The target was the DUF1851 domain-containing protein from Avibacterium.

Target sequence: MNYTKKLLEISKPISNKPDISLNIPQKIKMLFNEFNSYQSFEGALRICCWKEIGFRNILGWDDFMRRNIDKDTFFFADNIIGDGFCLKNDLFFKYDFETGNFEFMGEDLEQFAKTLLLDYNYFTAYSLAKEWQIKNGVITSKEILLPKIPFILGGEYKHENLVKKTMKYGLEKKIEIKKTLENIPDGEKIIFEN

Starting nanobody, numbered sequentially along the chain: QLQLVESGGGLVQAGGSLRLSCTASGFTLVAGWFRQGPGKEREFVASILWDGSLTYYADSVKGRFTISRDNAKNTLYLQMNSLKSEDTAVYYCAAARSPGEFSGNRFPYWGKGTRVTVSS

A model of the two together, with the target as the first chain:
Amino acid sequence: MNYTKKLLEISKPISNKPDISLNIPQKIKMLFNEFNSYQSFEGALRICCWKEIGFRNILGWDDFMRRNIDKDTFFFADNIIGDGFCLKNDLFFKYDFETGNFEFMGEDLEQFAKTLLLDYNYFTAYSLAKEWQIKNGVITSKEILLPKIPFILGGEYKHENLVKKTMKYGLEKKIEIKKTLENIPDGEKIIFEN
Amino acid sequence: QLQLVESGGGLVQAGGSLRLSCTASGFTLVAGWFRQGPGKEREFVASILWDGSLTYYADSVKGRFTISRDNAKNTLYLQMNSLKSEDTAVYYCAAARSPGEFSGNRFPYWGKGTRVTVSS
Repeated sequence: MNYTKKLLEISKPISNKPDISLNIPQKIKMLFNEFNSYQSFEGALRICCWKEIGFRNILGWDDFMRRNIDKDTFFFADNIIGDGFCLKNDLFFKYDFETGNFEFMGEDLEQFAKTLLLDYNYFTAYSLAKEWQIKNGVITSKEILLPKIPFILGGEYKHENLVKKTMKYGLEKKIEIKKTLENIPDGEKIIFEN
Repeated sequence: QLQLVESGGGLVQAGGSLRLSCTASGFTLVAGWFRQGPGKEREFVASILWDGSLTYYADSVKGRFTISRDNAKNTLYLQMNSLKSEDTAVYYCAAARSPGEFSGNRFPYWGKGTRVTVSS
């Protein structure tokens, strides 16, 4: 099965046409042949190469990324709870802005799409997003659902633990937590193993 | 593998206080308390970052419970005051050693729990 084709078939375009002025990595170029941005899973996944939607629509996004994330990382999608999907070293990852962790998703676009679709509720937060939006209203691709209690601090994956925030505000809050984690004294990194 | 052992549970009268302890076999980046009451789902109670700089509490326990830690002893505490019958539960300690251990389950390590019963 062509999982890349399936992902595009279940997606709804947000913009009307590709912007060929963008320097899109070859490995993901086919996502943007017809349109610059998409949403799928009722808004839980946002696929964007256009700066007006998603990560690309944050004022000063390239500067923001340079200050806070390795500039070798290219984000092309995000989910409603603020995880990013990116290329790093020509490989596909989910990135957790709260912890700084890269979760491998594949070596090429087809593998990425397969990984995502076979476990879509995990990667997009679909059920959580749907429950929140039914109870509180639909959010835009410029917004995320930020946990009141951060997930790394035990916050539950439940709609009651989520609030709507702008993408910029929400990602800044996740990065504040990440920076605290990066300041662990060197001696505290020794971990006992079974 | 990180091992977590809770203690300090018991029977206490409503309005009373109890202090739970959780001893870890090593460093914890993030640690917290969860509880599961009779017939209920397990729920978040409180959490604390390794340096104590960030603490969080469930709304149901804010103002009554205090989480703290003693890193020299690798021990996490939950001071429970003004206890109510709805606080009756098995209390679980949970922790992670590093950011890389987080996955679909936010806490990879769990203790076996300690029972707290609040009588009227």

All structures and binding effects here were computed, not measured, and should be read as predictions.

The first variant carried Phe107Val in the binder's CDR3 loop, where the phenylalanine had rested against target Leu153. Introducing this replacement left predicted affinity about level with that of the template, meaning the best design so far, here the starting nanobody. Val107 made no lasting contact, and the binder shifted. Its Pro99 reached target Phe192, and its Phe102 met target Leu153 and formed a backbone-to-backbone hydrogen bond with target Gly154, while its Phe27 lost target Ile184. These gains and losses may have cancelled, and the template kept Phe107.

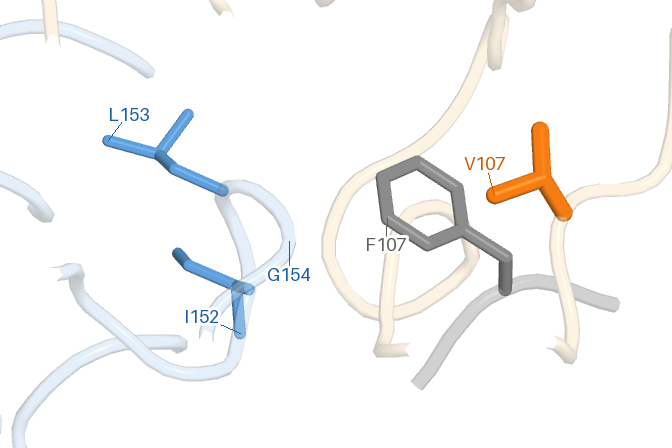
Phe107Val is shown with the old side chain in gray, the new one in orange, and target Ile152, Leu153 and Gly154 in blue. Throughout, dashed lines are the polar contacts of just the one model drawn; some don't hold up in repeat predictions, and the text doesn't count them.

Val30Lys changed a CDR1 residue that also lay against target Leu153. Once it was made, the binder was predicted to grip the target more loosely than the template did. The variant could not be placed reliably, possibly because a long, charged lysine suited the nonpolar leucine less than a compact valine did. Val30 stayed.

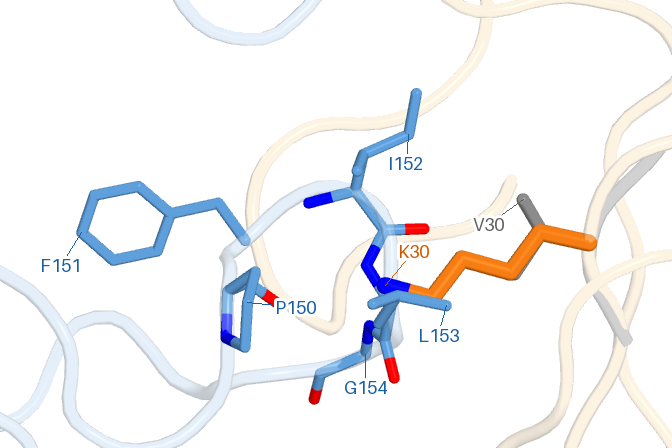
Val30Lys is laid onto the earlier design's pose, beside target residues Pro150 through Gly154.

Asp51Gly removed a CDR2 side chain that only grazed target Thr180. With this replacement, the modelled complex was less stable, and Asp51 was retained. No dependable binding arrangement emerged. So faint a contact hardly explained the loss, though glycine may have made the loop too flexible.

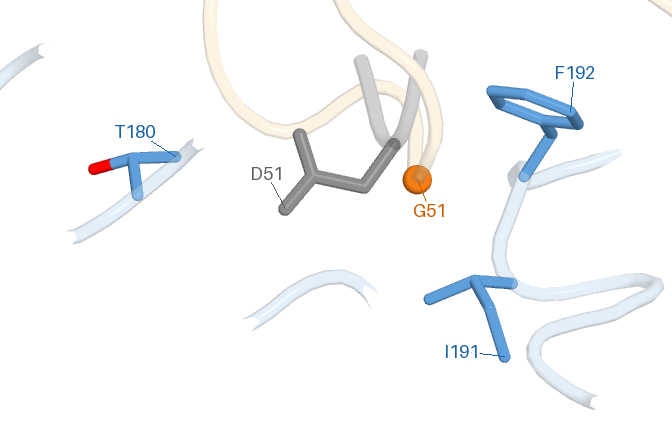
Asp51Gly is shown near target Thr180, Ile191 and Phe192.

Tyr56Asn replaced a ring at the edge of CDR2 that covered target Ile149, Pro150 and Leu153. The predicted verdict was a loss, so the tyrosine remained. The variant's position on the target was uncertain. A small, polar asparagine probably could not cover this hydrophobic stretch of loop as the ring had.

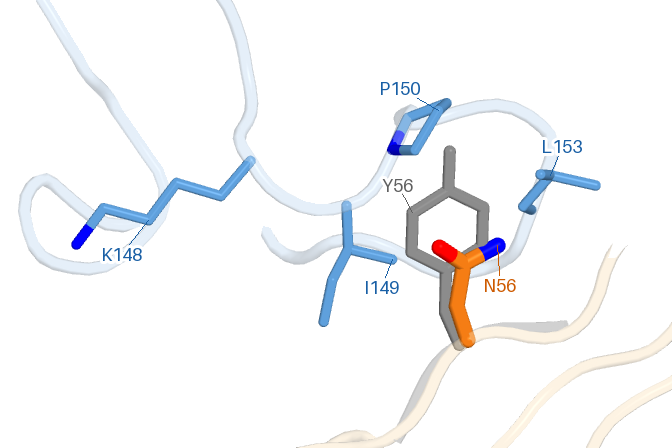
Tyr56Asn is shown with target Lys148, Ile149, Pro150 and Leu153.

Leu54Arg put a positive charge in CDR2, where the leucine had brushed target Leu153 and Ile177. The variant was judged detrimental to predicted binding and was set aside. Its contacts could not be assigned with confidence, but both target neighbours were hydrophobic and would likely have offered little to an arginine.

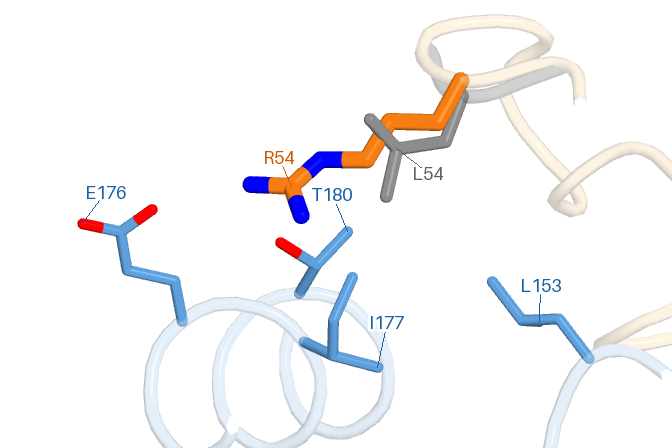
Leu54Arg is shown with target Leu153, Glu176, Ile177 and Thr180.

Phe27Asp exchanged a CDR1 ring that leaned on target Ile184 and Glu188 for a short acidic group. The replacement was expected to weaken the complex, and Phe27 was kept. No trustworthy placement was found. Aspartate presumably gave up the nonpolar contact while bringing a like charge close to target Glu188.

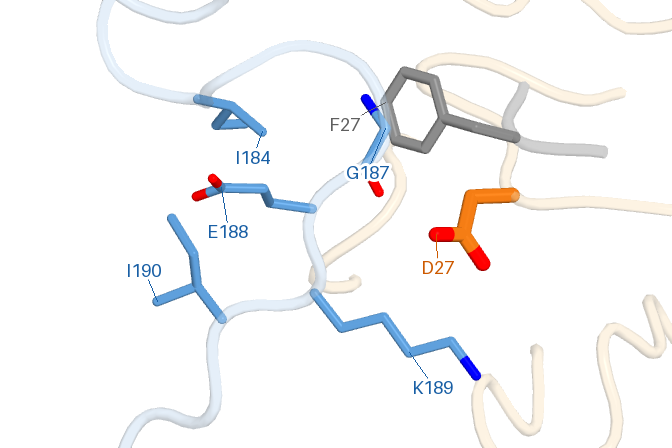
Phe27Asp is shown near target Ile184, Glu188 and Lys189.

Asn105Arg lengthened a CDR3 side chain that had made no consistent contact with the target. Introducing it greatly increased the binder's predicted affinity, and this variant became the template. Arg105 lay against target Tyr122, in a helix, and Tyr157, in a loop, and hydrogen-bonded to the backbone of Tyr122. The gain probably came from reach, since arginine could extend along aromatic surfaces that asparagine had missed and still offer a polar tip.

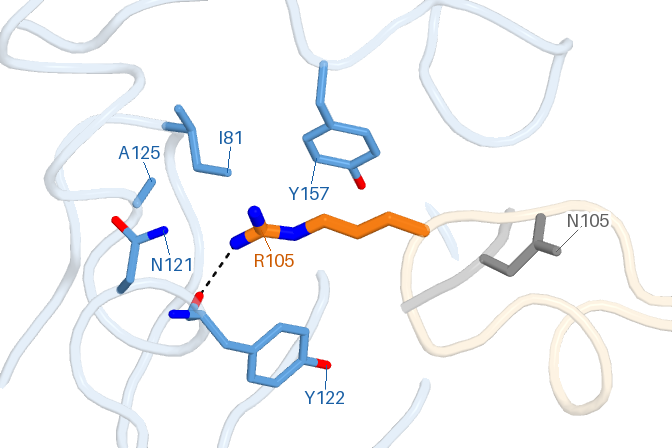
Asn105Arg is shown among target Ile81, Asn121, Tyr122, Ala125 and Tyr157.

Asp51Gly was tried again on the template containing Arg105, in which the binder's aspartate had no persistent target contact. Once it was made, the predicted grip was looser than the template's, so Asp51 stayed. Glycine made no regular contact either. The interface did not explain the result, but losses in both backgrounds suggested that Asp51 helped to shape CDR2.

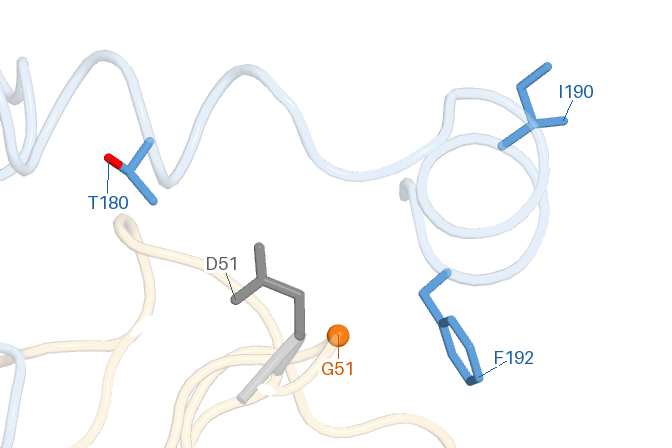
Asp51Gly is shown near target Thr180, Ile190 and Phe192.

Gly52Arg added a large side chain at the adjacent CDR2 position, which had not steadily engaged the target. With the arginine in place, the modelled complex was about as stable as before, and the template was unchanged. Arg52 found no lasting partner, so it may simply have been accommodated in solvent.

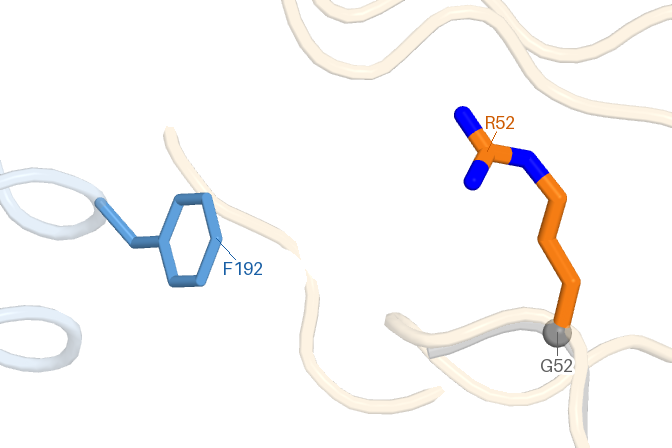
Gly52Arg is shown near target Phe192.

Arg105Val put a short, branched residue in place of the binder arginine that touched target Tyr122 and Tyr157 and bonded to the Tyr122 backbone. The computed verdict was a large loss, and the arginine was kept. The variant had no well-defined place on the target. Valine probably lacked the length to reach the tyrosines, and its side chain could form no hydrogen bond.

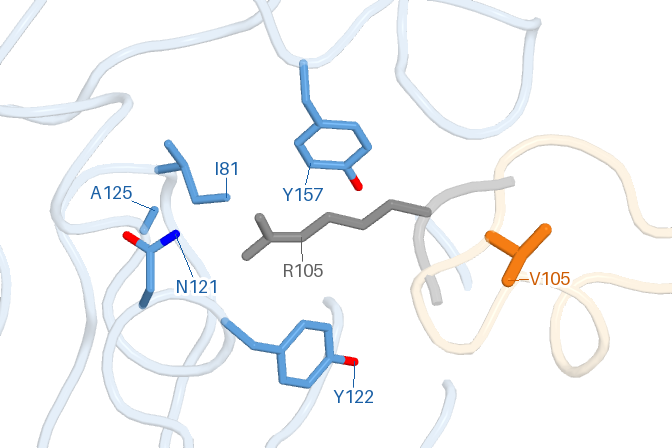
Arg105Val is laid onto the earlier design's pose, near target Ile81, Tyr122 and Tyr157.

Ser53Gly trimmed a CDR2 residue that had only a glancing contact with target Thr180. The variant was judged strongly detrimental to predicted binding and was dropped. It yielded no reliable complex. That contact seemed too slight to account for the effect, and, as at binder position 51, added backbone freedom was a plausible cause.

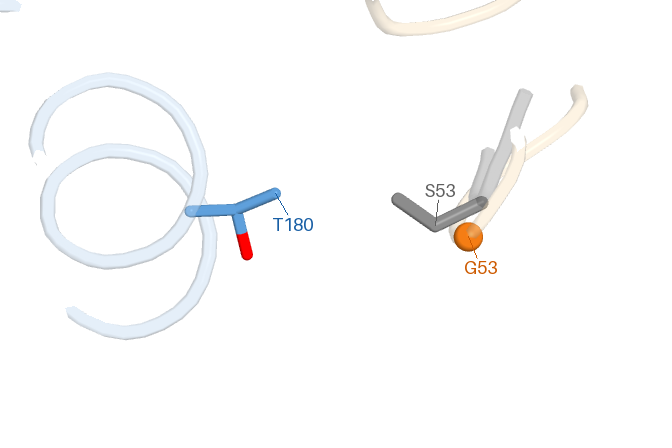
Ser53Gly is shown beside target Thr180.

Phe102Glu placed an acid in CDR3, where the phenylalanine had nestled against target Phe151 and Ile152. It was expected to weaken the complex severely, so Phe102 remained. The binding geometry became uncertain. Glutamate would likely have lost the ring's packing and paid a cost for shedding water beside these hydrophobic loop residues.

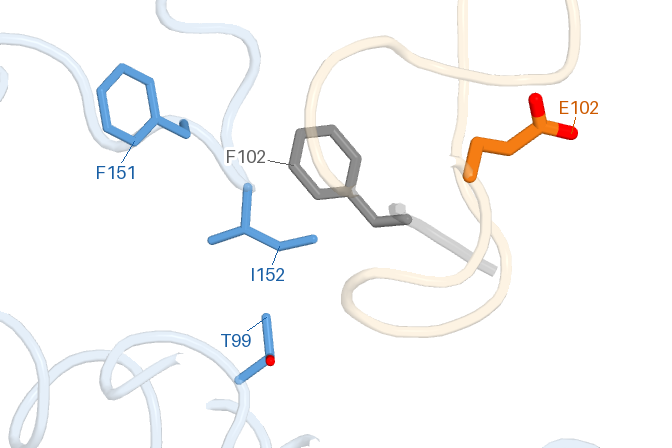
Phe102Glu is shown with target Thr99, Phe151 and Ile152.

Pro99Tyr altered a CDR3 residue that touched target Thr99 and Leu181 and hydrogen-bonded through its backbone to target Asn101. Introducing the tyrosine sharply decreased predicted affinity, and the proline was retained. No convincing arrangement was obtained. The larger ring may have crowded the site, or the loop may have depended on proline's rigidity to present its backbone.

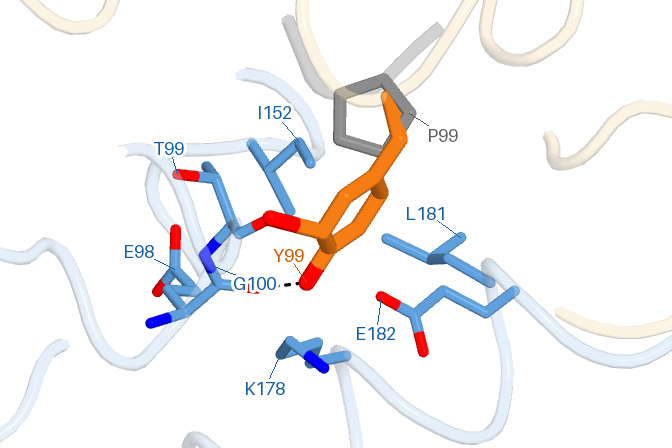
Pro99Tyr is shown near target Thr99, Ile152, Lys178 and Leu181.

Ser98Arg changed the preceding binder residue, which had no sustained contact with the target. Once it was made, the binder was predicted to hold the target far more loosely than the template did, and Ser98 stayed. The variant could not be confidently positioned. No lost serine contact accounted for this, although a bulky, charged residue could have disturbed CDR3 next to Pro99.

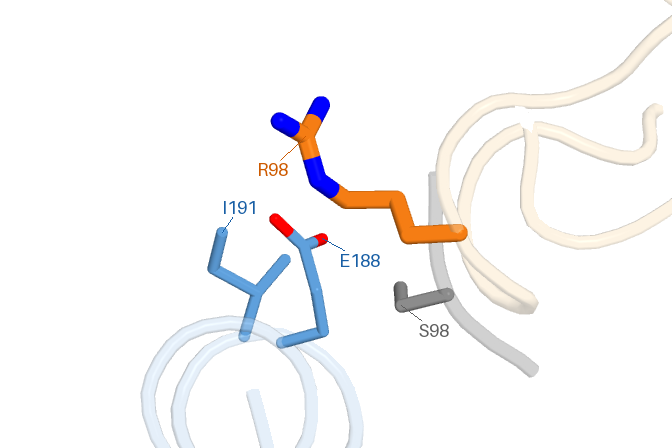
Ser98Arg is shown near target Glu188 and Ile191.

Arg105Gln substituted a neutral amide for the binder arginine that lay along target Tyr122 and Tyr157 and bonded to the Tyr122 backbone. With glutamine, the modelled complex was less stable, so the template stood. Gln105 still touched both tyrosines but lacked the hydrogen bond. This suggested that the bond, or arginine's charge and length, added something beyond those contacts.

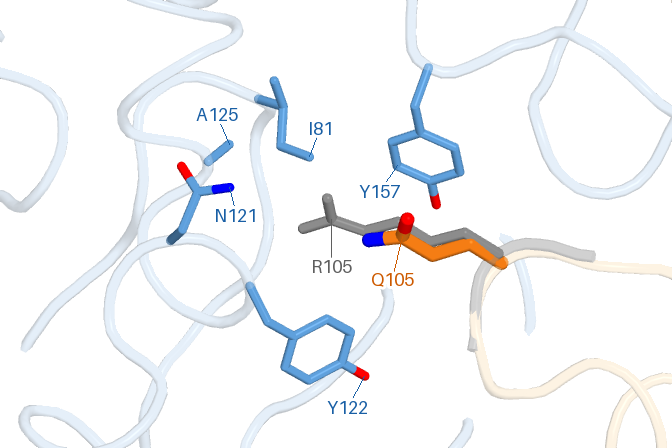
Arg105Gln is shown among target Ile81, Asn121, Tyr122, Ala125 and Tyr157.

Thr55Ile made a CDR2 position more hydrophobic, at a site where threonine had no regular target contact. The predicted verdict was a gain, and Ile55 joined Arg105 in the new template. Isoleucine did not steadily touch the target either, so the contacts left the gain unexplained. It may have acted indirectly, by supporting the binder's neighbouring Leu54 and Tyr56.

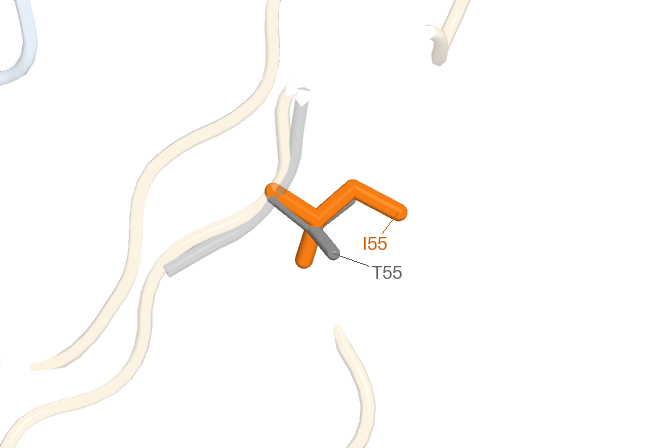
Thr55Ile is shown with no target residue close enough to be drawn.

Arg105Tyr brought an aromatic ring to the binder position where arginine had contacted target Tyr122 and Tyr157 and bonded to the Tyr122 backbone. The variant was judged beneficial to predicted binding and became the template. Tyr105 gave up that backbone bond but kept both tyrosine contacts, added target Ile81 and Phe151, and hydrogen-bonded to Asp83 and Lys94 in the target's strands. The ring probably filled this largely aromatic site more fully, while its hydroxyl supplied a different polar anchor.

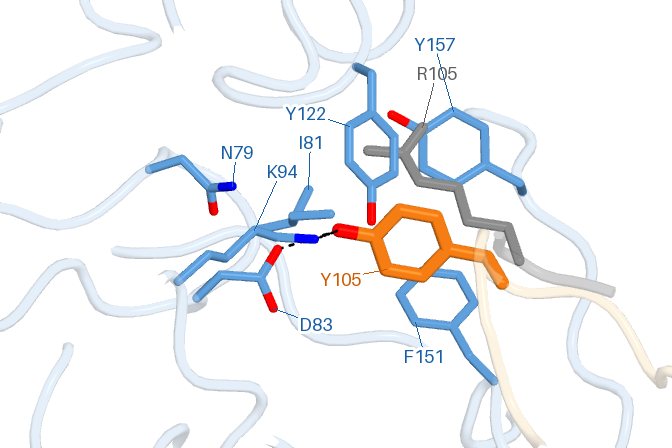
Arg105Tyr is shown among target Ile81, Asp83, Lys94, Tyr122, Phe151 and Tyr157.

Arg97Lys exchanged one basic residue for another early in CDR3, where the arginine had no stable target contact. The replacement was expected to leave the complex essentially unchanged and was not carried forward. Lys97 likewise found no steady partner, consistent with a conservative change at a position contributing little direct contact.

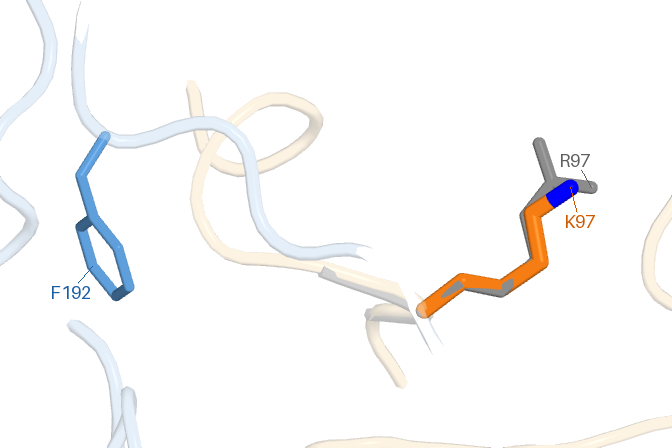
Arg97Lys is shown near target Phe192.

The best design overall was the starting nanobody with Thr55Ile+Asn105Tyr. It ranked far above the start in predicted binding, and its interface was modelled with confidence.

Final sequence: QLQLVESGGGLVQAGGSLRLSCTASGFTLVAGWFRQGPGKEREFVASILWDGSLIYYADSVKGRFTISRDNAKNTLYLQMNSLKSEDTAVYYCAAARSPGEFSGYRFPYWGKGTRVTVSS

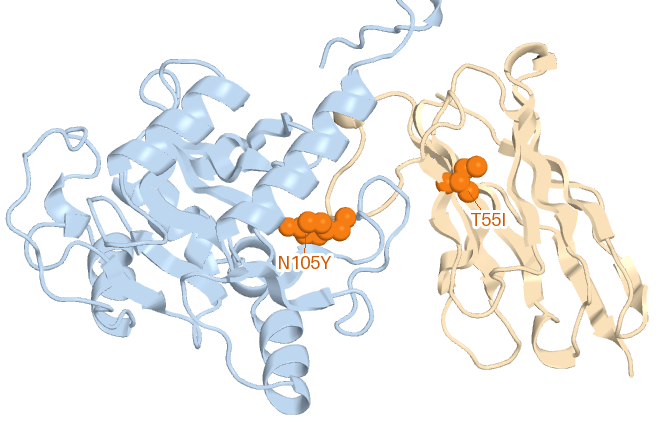
The whole final complex is shown with the target in pale blue, the binder in pale orange, and the side chains of Thr55Ile+Asn105Tyr as orange spheres.

The predictions favored a binder that surrounded the target's hydrophobic loop from Ile149 to Gly154 with nonpolar and aromatic side chains. In the final design these were Val30, Phe34, Phe44, Leu54, Tyr56, Phe102, Tyr105 and Phe107. Charged or small polar replacements at binder positions 30, 54, 56 and 102 all lowered predicted binding, whereas valine at 107 was tolerated with a shift in pose. The binder's Phe27, Leu29 and Trp50 covered a second patch at target Ile184, Pro185 and Glu188, where position 27 favored a ring over an acid. Binder Glu41 formed a salt bridge with target Lys158, and binder Ser47 hydrogen-bonded to the backbone of target Leu153, though neither was varied.

The clearest predicted gains came at binder position 105, which favored a side chain long enough to reach target Tyr122 and Tyr157 and able to hydrogen-bond once there. Tyrosine did best, followed by arginine, with glutamine behind arginine and asparagine and valine far behind it. Isoleucine was preferred to threonine at binder position 55, for no reason visible in the contacts. The predictions also favored keeping the binder's Pro99 against target Thr99, Asn101 and Leu181, and avoiding glycine at binder positions 51 and 53 and arginine at 98, where residues with little or no target contact may still have held the binding loops in shape.